# Antibody edits against Ribonuclease Z

A tyrosine stands out from a helix of bacterial Ribonuclease Z, offering an antibody Fv both a ring to lean on and a hydroxyl for hydrogen bonding.

Target: MKIKNKDNYVILADEYDDINDFVSFLEYQIPVKFKGQNVVLNLLDYKALTLDQLIMFMKVNTKHRATKQSFVIVTNTVNPDEIPVELVVVPTLQEGEDVVEMEEIERDLGF

Starting Fv: VH: QVQLQESGPGLVKPSQTLSLTCSFSGFSGDTSLAEWGWIRQPSGKGLEWLAYIFIKNYKEYNPSLKSRLTISKDTSKNQVSLKITSVTAADTAVYFCARVENNALAYWGQGTLVTVSS VL: DIQMTQSTSSLSASVGDRVTITCRASQRVINSLAWYQQKPGKAVKLLIYYADKLQSGVPSRFSGSGSGTDYTLTISSLQQEDFATYFCQQNIGYLSTFGQGTKLEIK

A model of the two together, with the target as the first chain:
């Protein structure tokens, strides 16, 4: 897995091009290895990611957000109007980083 | 009772490949979901992490050694293996395998000494 | 690459003393920090994980604290069996590094 550490978040990307294995791996790793960290999930290397594949991240998203941490998905292949509101999805890494910063401000203000 | 045991060649010549095996037993639950690490310690020196192996065959390597390292597991044999290619005297160390739990090395083997000498 | 520094390589103490061992990270490790005990001829033991969580079977005289870049291991009342070398480890983002160790010796 490709990992880029930042001061208040981590950027994660897959190396193996198997979305099913990547989802299973993250369901194991996020609660343990990335506990207490905001996550930006970079799926841009998946050039044909479908809505059904994106929704496979719902379980890890919900569990991680319940710990009051950001979970932001970066992909540009899925129609935004089709994406469930529970998933925070943006088309660029810069927007993903910006969303994490905004969500940290909102949490500090008690939202 | 939880046990890990390293097995290695003891002596390896420079430029050869070092092969290590860790055999594990006494762990409860599904060991195919277990995660393992390799660590080394040169004589009188500190600990150096080498590699992790995770579920779904996901792996992470120490970046300074990544081009020379290969970690694998065989859950049917309860074994984890490490290979280090193109060894030099700097690879002389005690090698440990460990079980990863809670983002830490929860259980360690006793270690096996490997000497790289011509 | 996150460097872990244990500024004290050797520390002398007596049985019954309160001992603190410090570890400094070159970057924030977000409490992804562990402490280990190593004795000659023995398997390395995990003491503390997630900076302040006591591993099962470890005596309660051991405790961990700290956040951000600065972490400590405390032994509240030193016992004879506690003379060993102690290592910190960071494990954020799978780039795992150890401190160089602190040897705790009998005074």
């Amino acid at each position: 897995m490709k990992i880029k550490n930042k001061d208040n978040y981590v950027i994660l990307a897959d190396e193996y091009d198997d979305i099913n294995d990547f989802v299973s791996f993250l369901e194991y790793q996020i609660p343990v290895k990335f506990k207490g960290q905001n996550v930006v999930l970079n799926l841009l290397d998946y050039k044909a990611l479908t809505l059904d594949q994106l929704i496979m991240f719902m379980k890890v998203n919900t569990k991680h957000r319940a710990t009051k941490q950001s979970f932001v998905i970066v992909t540009n292949t899925v129609n935004p109007d089709e994406i469930p509101v529970e998933l925070v999805v943006v088309p660029t890494l810069q927007e993903g980083e910006d969303v994490v910063e905004m969500e940290e401000i909102e949490r500090d203000l008690g939202f | 009772q939880v046990q890990l045991q390293e097995s290695g060649p003891g002596l390896v010549k420079p430029s050869q490949t070092l092969s290590l095996t860790c055999s594990f037993s006494g762990f409860s639950g599904d060991t195919s979901l277990a995660e393992w690490g390799w660590i080394r310690q040169p004589s009188g020196k500190g600990l150096e992490w080498l590699a992790y192996i995770f579920i779904k065959n996901y792996k992470e390597y120490n970046p300074s050694l990544k081009s020379r390292l290969t970690i694998s597991k065989d859950t049917s044999k309860n074994q984890v293996s490490l290979k280090i290619t193109s060894v030099t005297a700097a690879d002389t160390a005690v090698y440990f395998c460990a079980r990863v739990e809670n983002n830490a090395l929860a259980y360690w083997g006793q270690g096996t000494l490997v000497t790289v000498s011509s | 690459d996150i460097q872990m520094t244990q500024s004290t390589s050797s520390l002398s103490a007596s049985v019954g003393d309160r001992v603190t061992i410090t570890c400094r990270a070159s970057q924030r490790v977000i409490n992804s920090l562990a402490w280990y005990q190593q004795k000659p001829g023995k398997a390395v033991k995990l003491l503390i994980y997630y900076a302040d969580k006591l591993q099962s079977g470890v005596p309660s005289r051991f405790s961990g604290s700290g956040s951000g870049t600065d972490y400590t291991l405390t032994i509240s009342s030193l016992q004879q069996e506690d003379f060993a070398t102690y290592f910190c480890q960071q494990n954020i983002g799978y780039l795992s590094t150890f401190g160089q160790g602190t040897k705790l010796e009998i005074k």

All structures and binding effects here are computed, not measured in a laboratory. Numbering runs sequentially along each chain, without an antibody numbering scheme. Each trial edits the incumbent, the best design so far.

## Trial 1: heavy-chain Y58F, light-chain R28E

The starting design has no reliable pose, so its contacts are unknown. True or false: this variant binds about as well?

Prediction: False; it binds worse. It also lacks a reliable pose, leaving the loss unexplained.

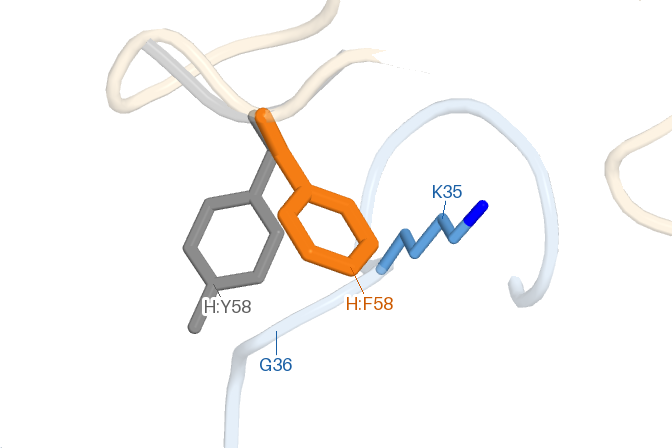
Heavy-chain Y58F near target K35 and G36, old binder overlaid on the new pose, with the old side chain gray, the new orange and target residues blue. Here and below, any dashes link polar atoms that lie close in one sampled model; the text counts only contacts that most of the models share.

## Trial 2: heavy-chain N103S, light-chain S32L

Say whether shrinking one polar residue and making another hydrophobic raises binding.

Prediction: It doesn't; it lowers it. The pose remains uncertain.

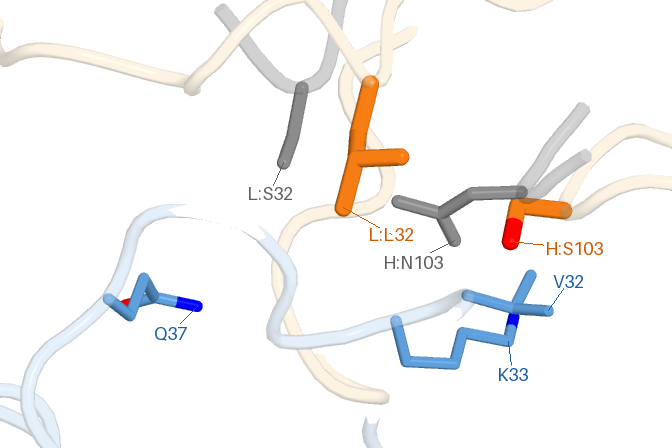
Heavy-chain N103S and light-chain S32L with target V32, K33 and Q37.

## Trial 3: heavy-chain L33F and E60D, light-chain G93H

Estimate whether two added rings and a shorter acid improve, impair or maintain binding.

Prediction: They likely impair it, and no single edit can be blamed.

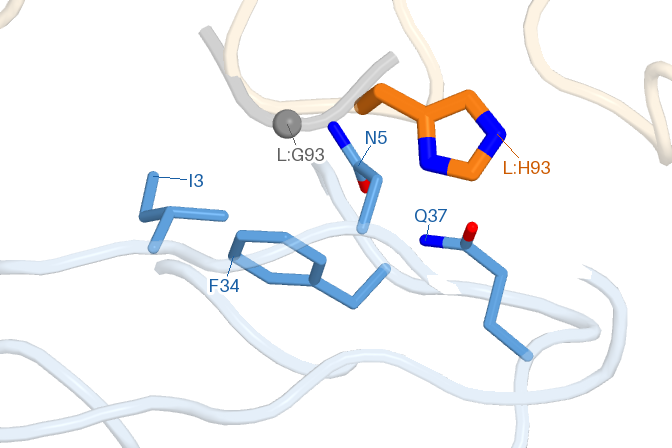
Light-chain G93H with target I3, N5, F34 and Q37.

## Trial 4: heavy-chain I55V, light-chain I30L and N91D

Do two conservative swaps and a new negative charge improve on the incumbent?

Prediction: No, they are a step backward, with no trustworthy contacts to interpret.

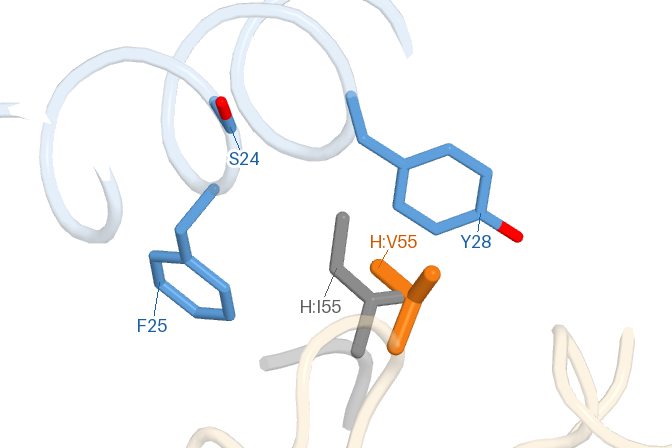
Heavy-chain I55V with target S24, F25 and Y28.

## Trial 5: heavy-chain Y58V and K59M, light-chain I92T

A ring, a charge and some hydrophobic bulk go. Tighter, looser or the same binding?

Prediction: Looser. The geometry is too uncertain to say why.

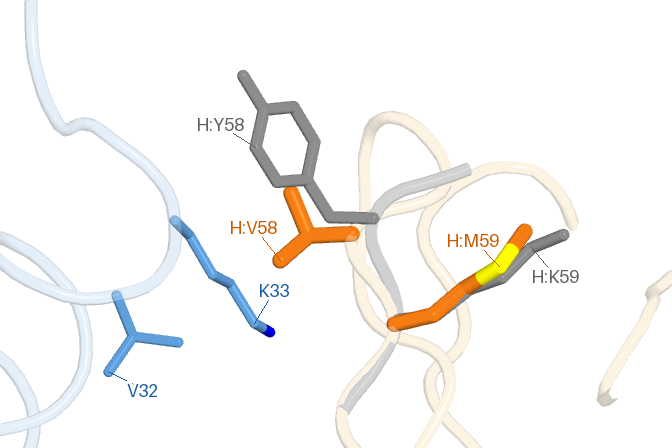
Heavy-chain Y58V and K59M with target V32 and K33, old binder overlaid on the new pose.

## Trial 6: light-chain N91Y

May I ask whether this large aromatic in CDR-L3 reduces the binder's hold?

Prediction: Yes, the hold is reduced, and the pose stays unresolved.

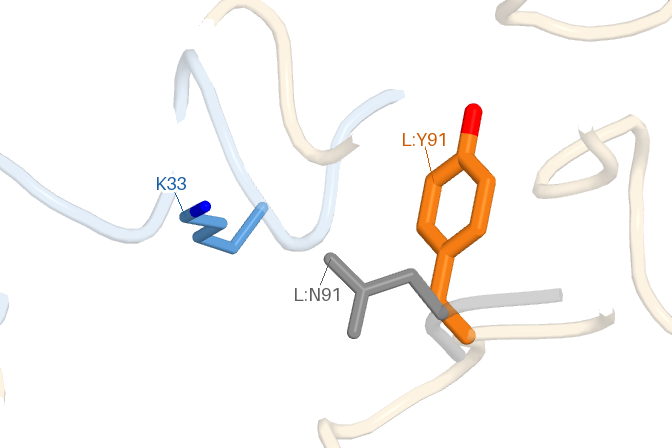
Light-chain N91Y with target K33.

## Trial 7: light-chain N91H

Claim: with histidine's smaller ring, the variant and the incumbent bind about equally. True or false?

Prediction: False; the variant binds worse. Neither ring helps, for reasons that are unclear.

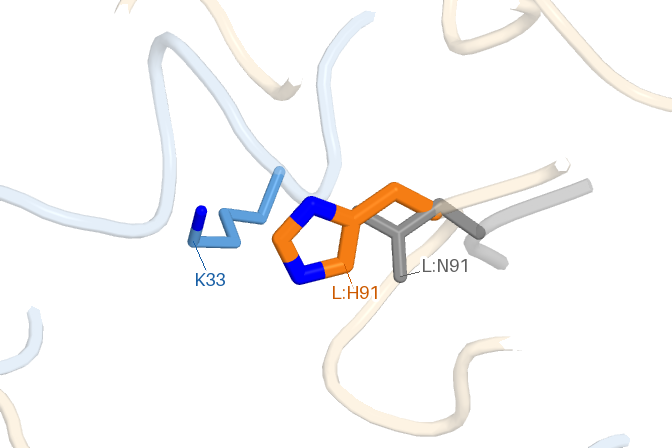
Light-chain N91H with target K33.

## Trial 8: heavy-chain Y58F

Say whether removing only this CDR-H2 hydroxyl raises binding.

Prediction: It doesn't; binding falls. No partner for the hydroxyl can be assigned.

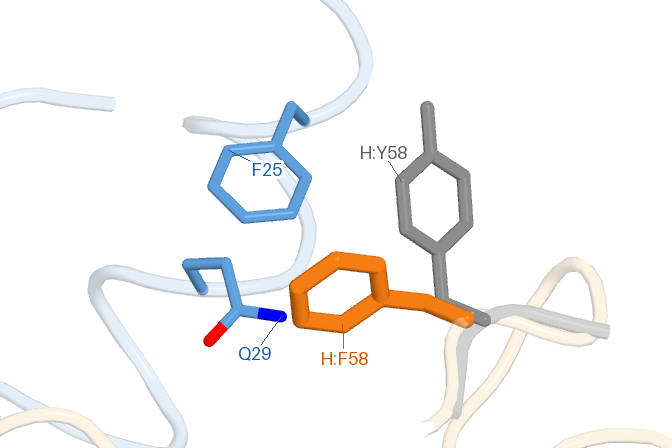
Heavy-chain Y58F with target F25 and Q29, old binder overlaid on the new pose.

## Trial 9: heavy-chain Y58F, light-chain I30S

Does that phenylalanine, paired with a small polar CDR-L1 residue, improve, impair or maintain binding?

Prediction: The pair likely impairs it, with no dependable pose. The starting design remains the incumbent.

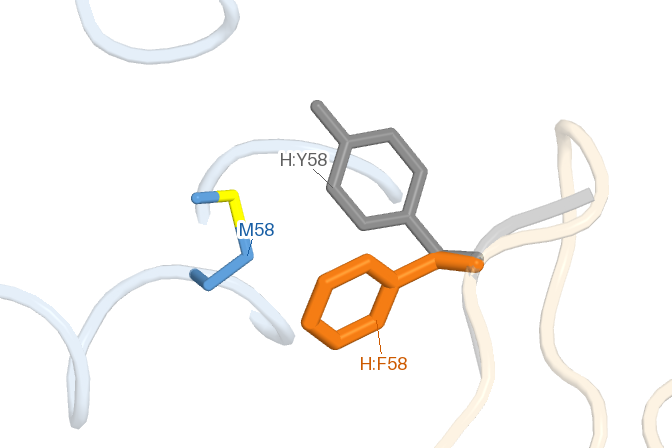
Heavy-chain Y58F with target M58, old binder overlaid on the new pose.

## Trial 10: heavy-chain Y58R, light-chain I92F

CDR-H2 gains a positive charge and CDR-L3 a ring. Is this an improvement over the incumbent?

Prediction: Yes, a large one, and both edits carry forward. In a now well-defined pose, heavy-chain R58 forms a salt bridge with target D14, hydrogen-bonds to the D18 backbone and lies against Y16, F22 and F25. Light-chain F92 rests on target N5, V10 and Q37.

Arginine's long stem and charged tip plausibly suit a patch that mixes aromatics with acids, though this trial cannot divide the credit.

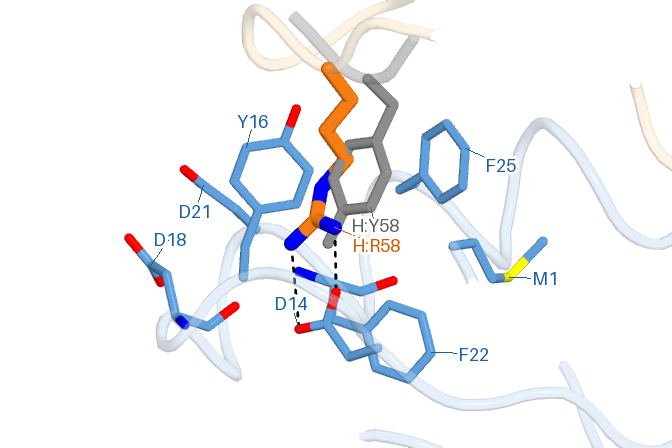
Heavy-chain Y58R with target D14, Y16, D18, D21, F22 and F25.

## Trial 11: light-chain I30S and F92L

The isoleucine touches target Q37, and the phenylalanine touches N5, V10 and Q37. Give a verdict on shrinking both: tighter, looser or the same?

Prediction: Tighter, making this the incumbent. The serine has no consistent partner, and the leucine keeps only target N5. These reduced contacts do not explain the gain.

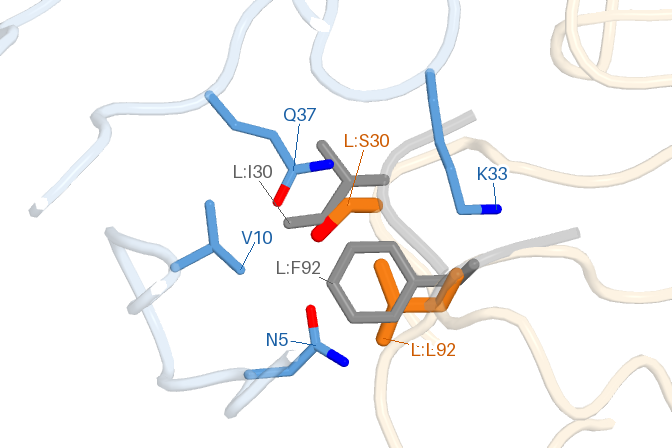
Light-chain F92L and I30S with target N5, V10, K33 and Q37.

## Trial 12: light-chain S30I

The serine makes no lasting target contact. If you don't mind my asking, does restoring isoleucine reduce the hold?

Prediction: Yes, greatly, and the pose becomes unreliable. Serine therefore matters here, perhaps because a branched hydrophobe fits poorly beside polar target Q37. It probably drives the gain in trial 11, although trial 9 shows it is not sufficient in every background.

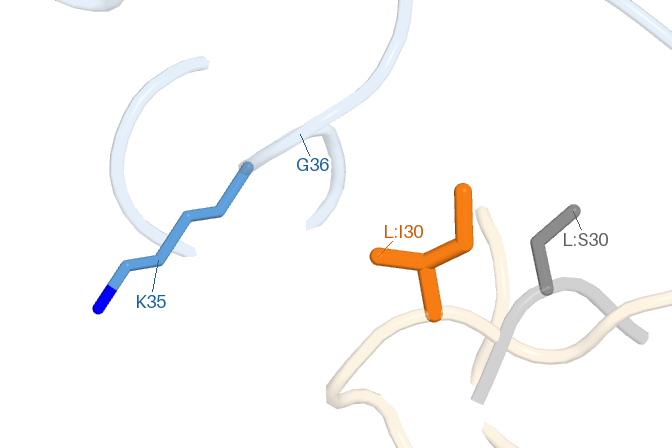
Light-chain S30I with target K35 and G36.

## Trial 13: heavy-chain R58D and K59F

The arginine pairs with target D14 amid aromatic rings, and the lysine's backbone hydrogen-bonds to target Y16. True or false: the variant and the incumbent bind about equally?

Prediction: False; the variant binds far worse and has no credible pose. An aspartate facing target acids is probably repelled, though the phenylalanine may contribute.

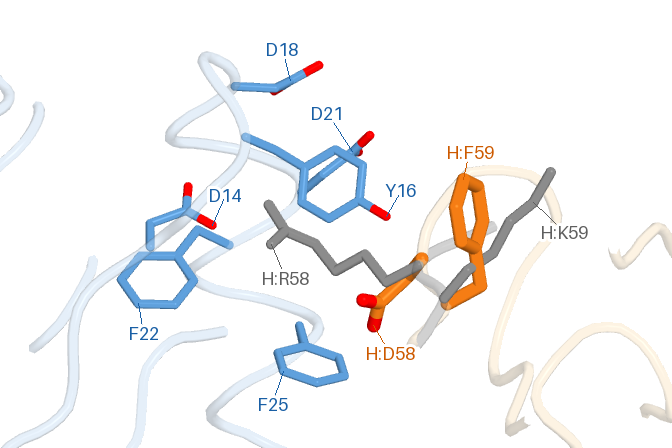
Heavy-chain R58D and K59F overlaid on the earlier pose, with target D14, Y16, D18 and D21.

## Trial 14: heavy-chain I55P, light-chain S32N and L92F

The isoleucine lies against target F25 and Y28, the serine grazes K33, and the leucine meets N5. Say whether these edits raise binding.

Prediction: They do, and all are kept. The proline retains target Y28, the asparagine hydrogen-bonds to the K33 backbone, and the phenylalanine spans N5, V10, F34 and Q37.

Nearby, heavy-chain E35 switches its hydrogen bond from target Q29 to Y28, which heavy-chain F54 now touches too. Target D21 trades its salt bridge from heavy-chain K56 to R58. A closer fit on both chains may explain the gain, but no edit is isolated.

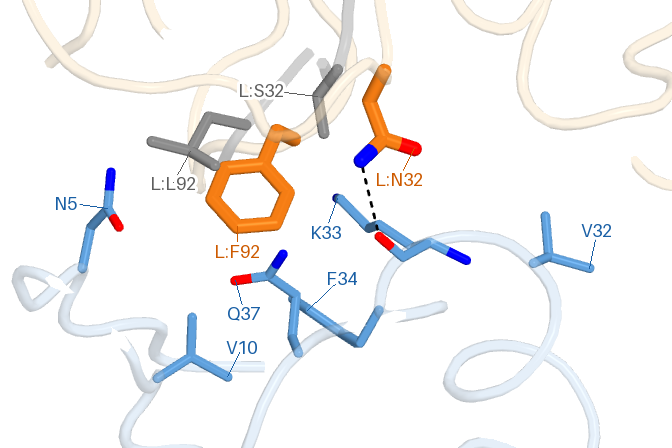
Light-chain L92F and S32N with target N5, V10, K33, F34 and Q37.

## Trial 15: heavy-chain R58Y, light-chain F92L and Y94F

The arginine bridges target D14 and D21, the phenylalanine covers the V10 patch, and the tyrosine touches M1 and hydrogen-bonds to E15. Estimate whether replacing them improves, impairs or maintains binding.

Prediction: It likely impairs binding severely. The pose shifts. Heavy-chain Y58 hydrogen-bonds to target D14 and contacts the aromatics but forms no salt bridges. Light-chain L92 reaches only target Q37, while light-chain F94 leaves E15 and settles among residues including I3, F25 and F34. Heavy-chain E35 and F54 lose target Y28. Lost charge pairing is one plausible cause among several.

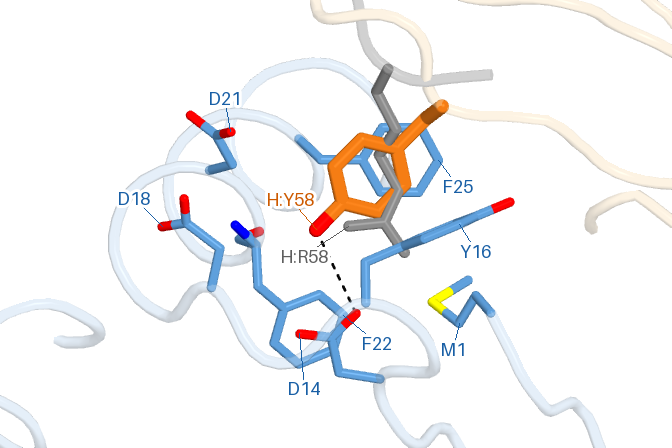
Heavy-chain R58Y with target D14, Y16, D21, F22 and F25.

## Trial 16: light-chain L95P

This leucine has no regular contact with the target. Is proline an improvement over the incumbent?

Prediction: Yes, an improvement, and it carries forward. Proline likewise finds no steady partner, but the backbones of light-chain N91 and F92 gain hydrogen bonds to target K33. Light-chain R28 shifts its packing from target D7 to N5. Heavy-chain K66 loses a salt bridge to target E15, and light-chain Q27 a hydrogen bond to N5. Proline restricts the backbone and may hold CDR-L3 in a useful shape.

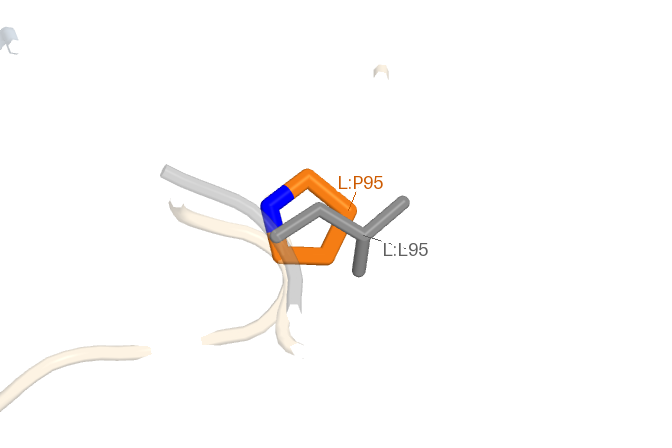
Light-chain L95P, with no target residue close enough to draw.

## Trial 17: heavy-chain E35Y and N103W

The glutamate hydrogen-bonds to target Y28, and the asparagine touches V32. With large aromatics instead, is binding tighter, looser or the same?

Prediction: Much looser. The rings touch the same partners, but that hydrogen bond disappears. Heavy-chain L33 gains contact with target Y28, while light-chain S30 loses its packing against Q37 and light-chain Y50 its bond to the V32 backbone. The added bulk may disturb the polar fit.

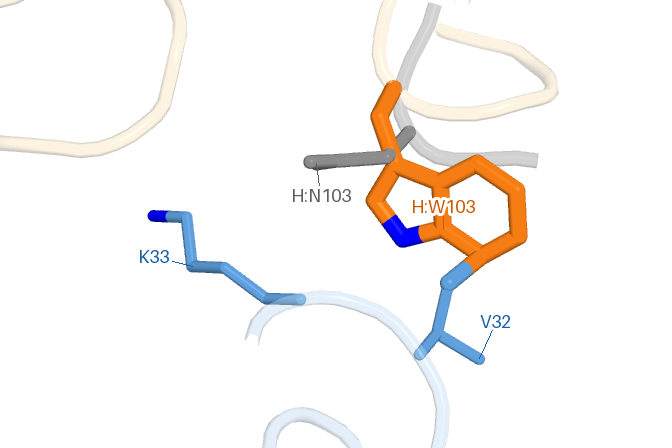
Heavy-chain N103W with target V32 and K33.

## Trial 18: heavy-chain F54Y and Y61F

The phenylalanine sits against target F25 and Y28, and the tyrosine just brushes Y16. Might I ask whether swapping them reduces the hold?

Prediction: No, the hold is about the same, and the incumbent stays. Both rings keep their contacts, suggesting that the hydroxyls matter little.

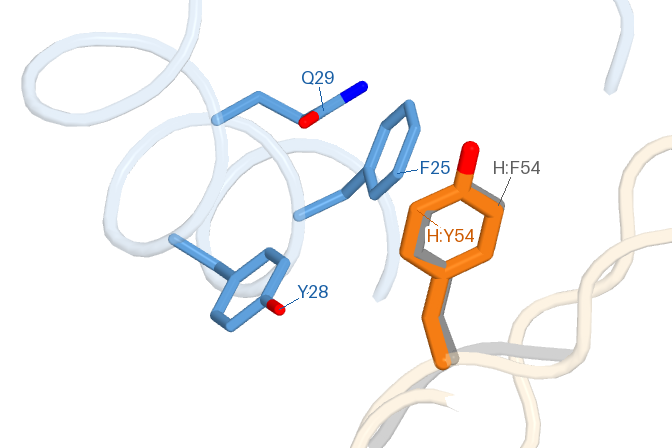
Heavy-chain F54Y with target F25, Y28 and Q29.

## What does this target want from a binder?

The best design comes from trial 16 and is predicted to bind far better than the start. It carries heavy-chain I55P and Y58R with light-chain I30S, S32N, I92F and L95P.

Final Fv: VH: QVQLQESGPGLVKPSQTLSLTCSFSGFSGDTSLAEWGWIRQPSGKGLEWLAYIFPKNRKEYNPSLKSRLTISKDTSKNQVSLKITSVTAADTAVYFCARVENNALAYWGQGTLVTVSS VL: DIQMTQSTSSLSASVGDRVTITCRASQRVSNNLAWYQQKPGKAVKLLIYYADKLQSGVPSRFSGSGSGTDYTLTISSLQQEDFATYFCQQNFGYPSTFGQGTKLEIK

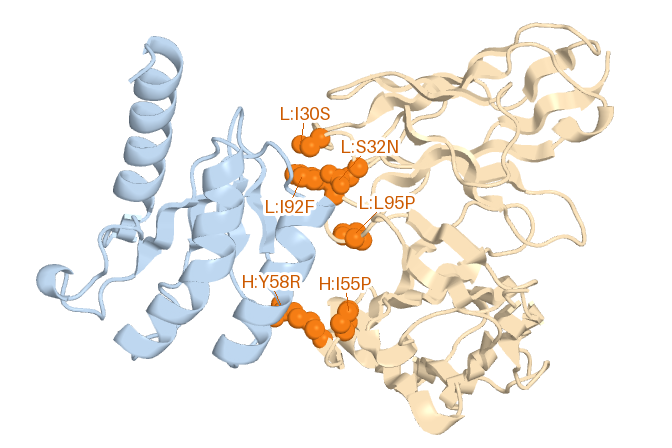
The final complex, target pale blue and binder pale orange, with side chains that differ from the start as orange spheres.

On the heavy chain, the predictions favor arginine at 58, pairing with target D14 and D21 while lying against Y16 and F25. Around target Y28, they favor a hydrogen-bonding glutamate at heavy-chain 35, an aromatic at 54 and a compact proline at 55.

On the light chain, they favor a small serine at 30, which ends up hydrogen-bonded to target Q37, asparagine at 32 for the target K33 backbone, and phenylalanine at 92 over target N5, V10 and F34. Proline at 95 appears to support that loop. Light-chain R28 and Y94 add hydrogen bonds, the former around target N5 and the latter to Q29 and K33.

The predictions disfavor isoleucine at light-chain 30. With less certainty, because those edits come in groups, they also disfavor giving up heavy-chain R58 or placing bulky rings at both heavy-chain 35 and 103.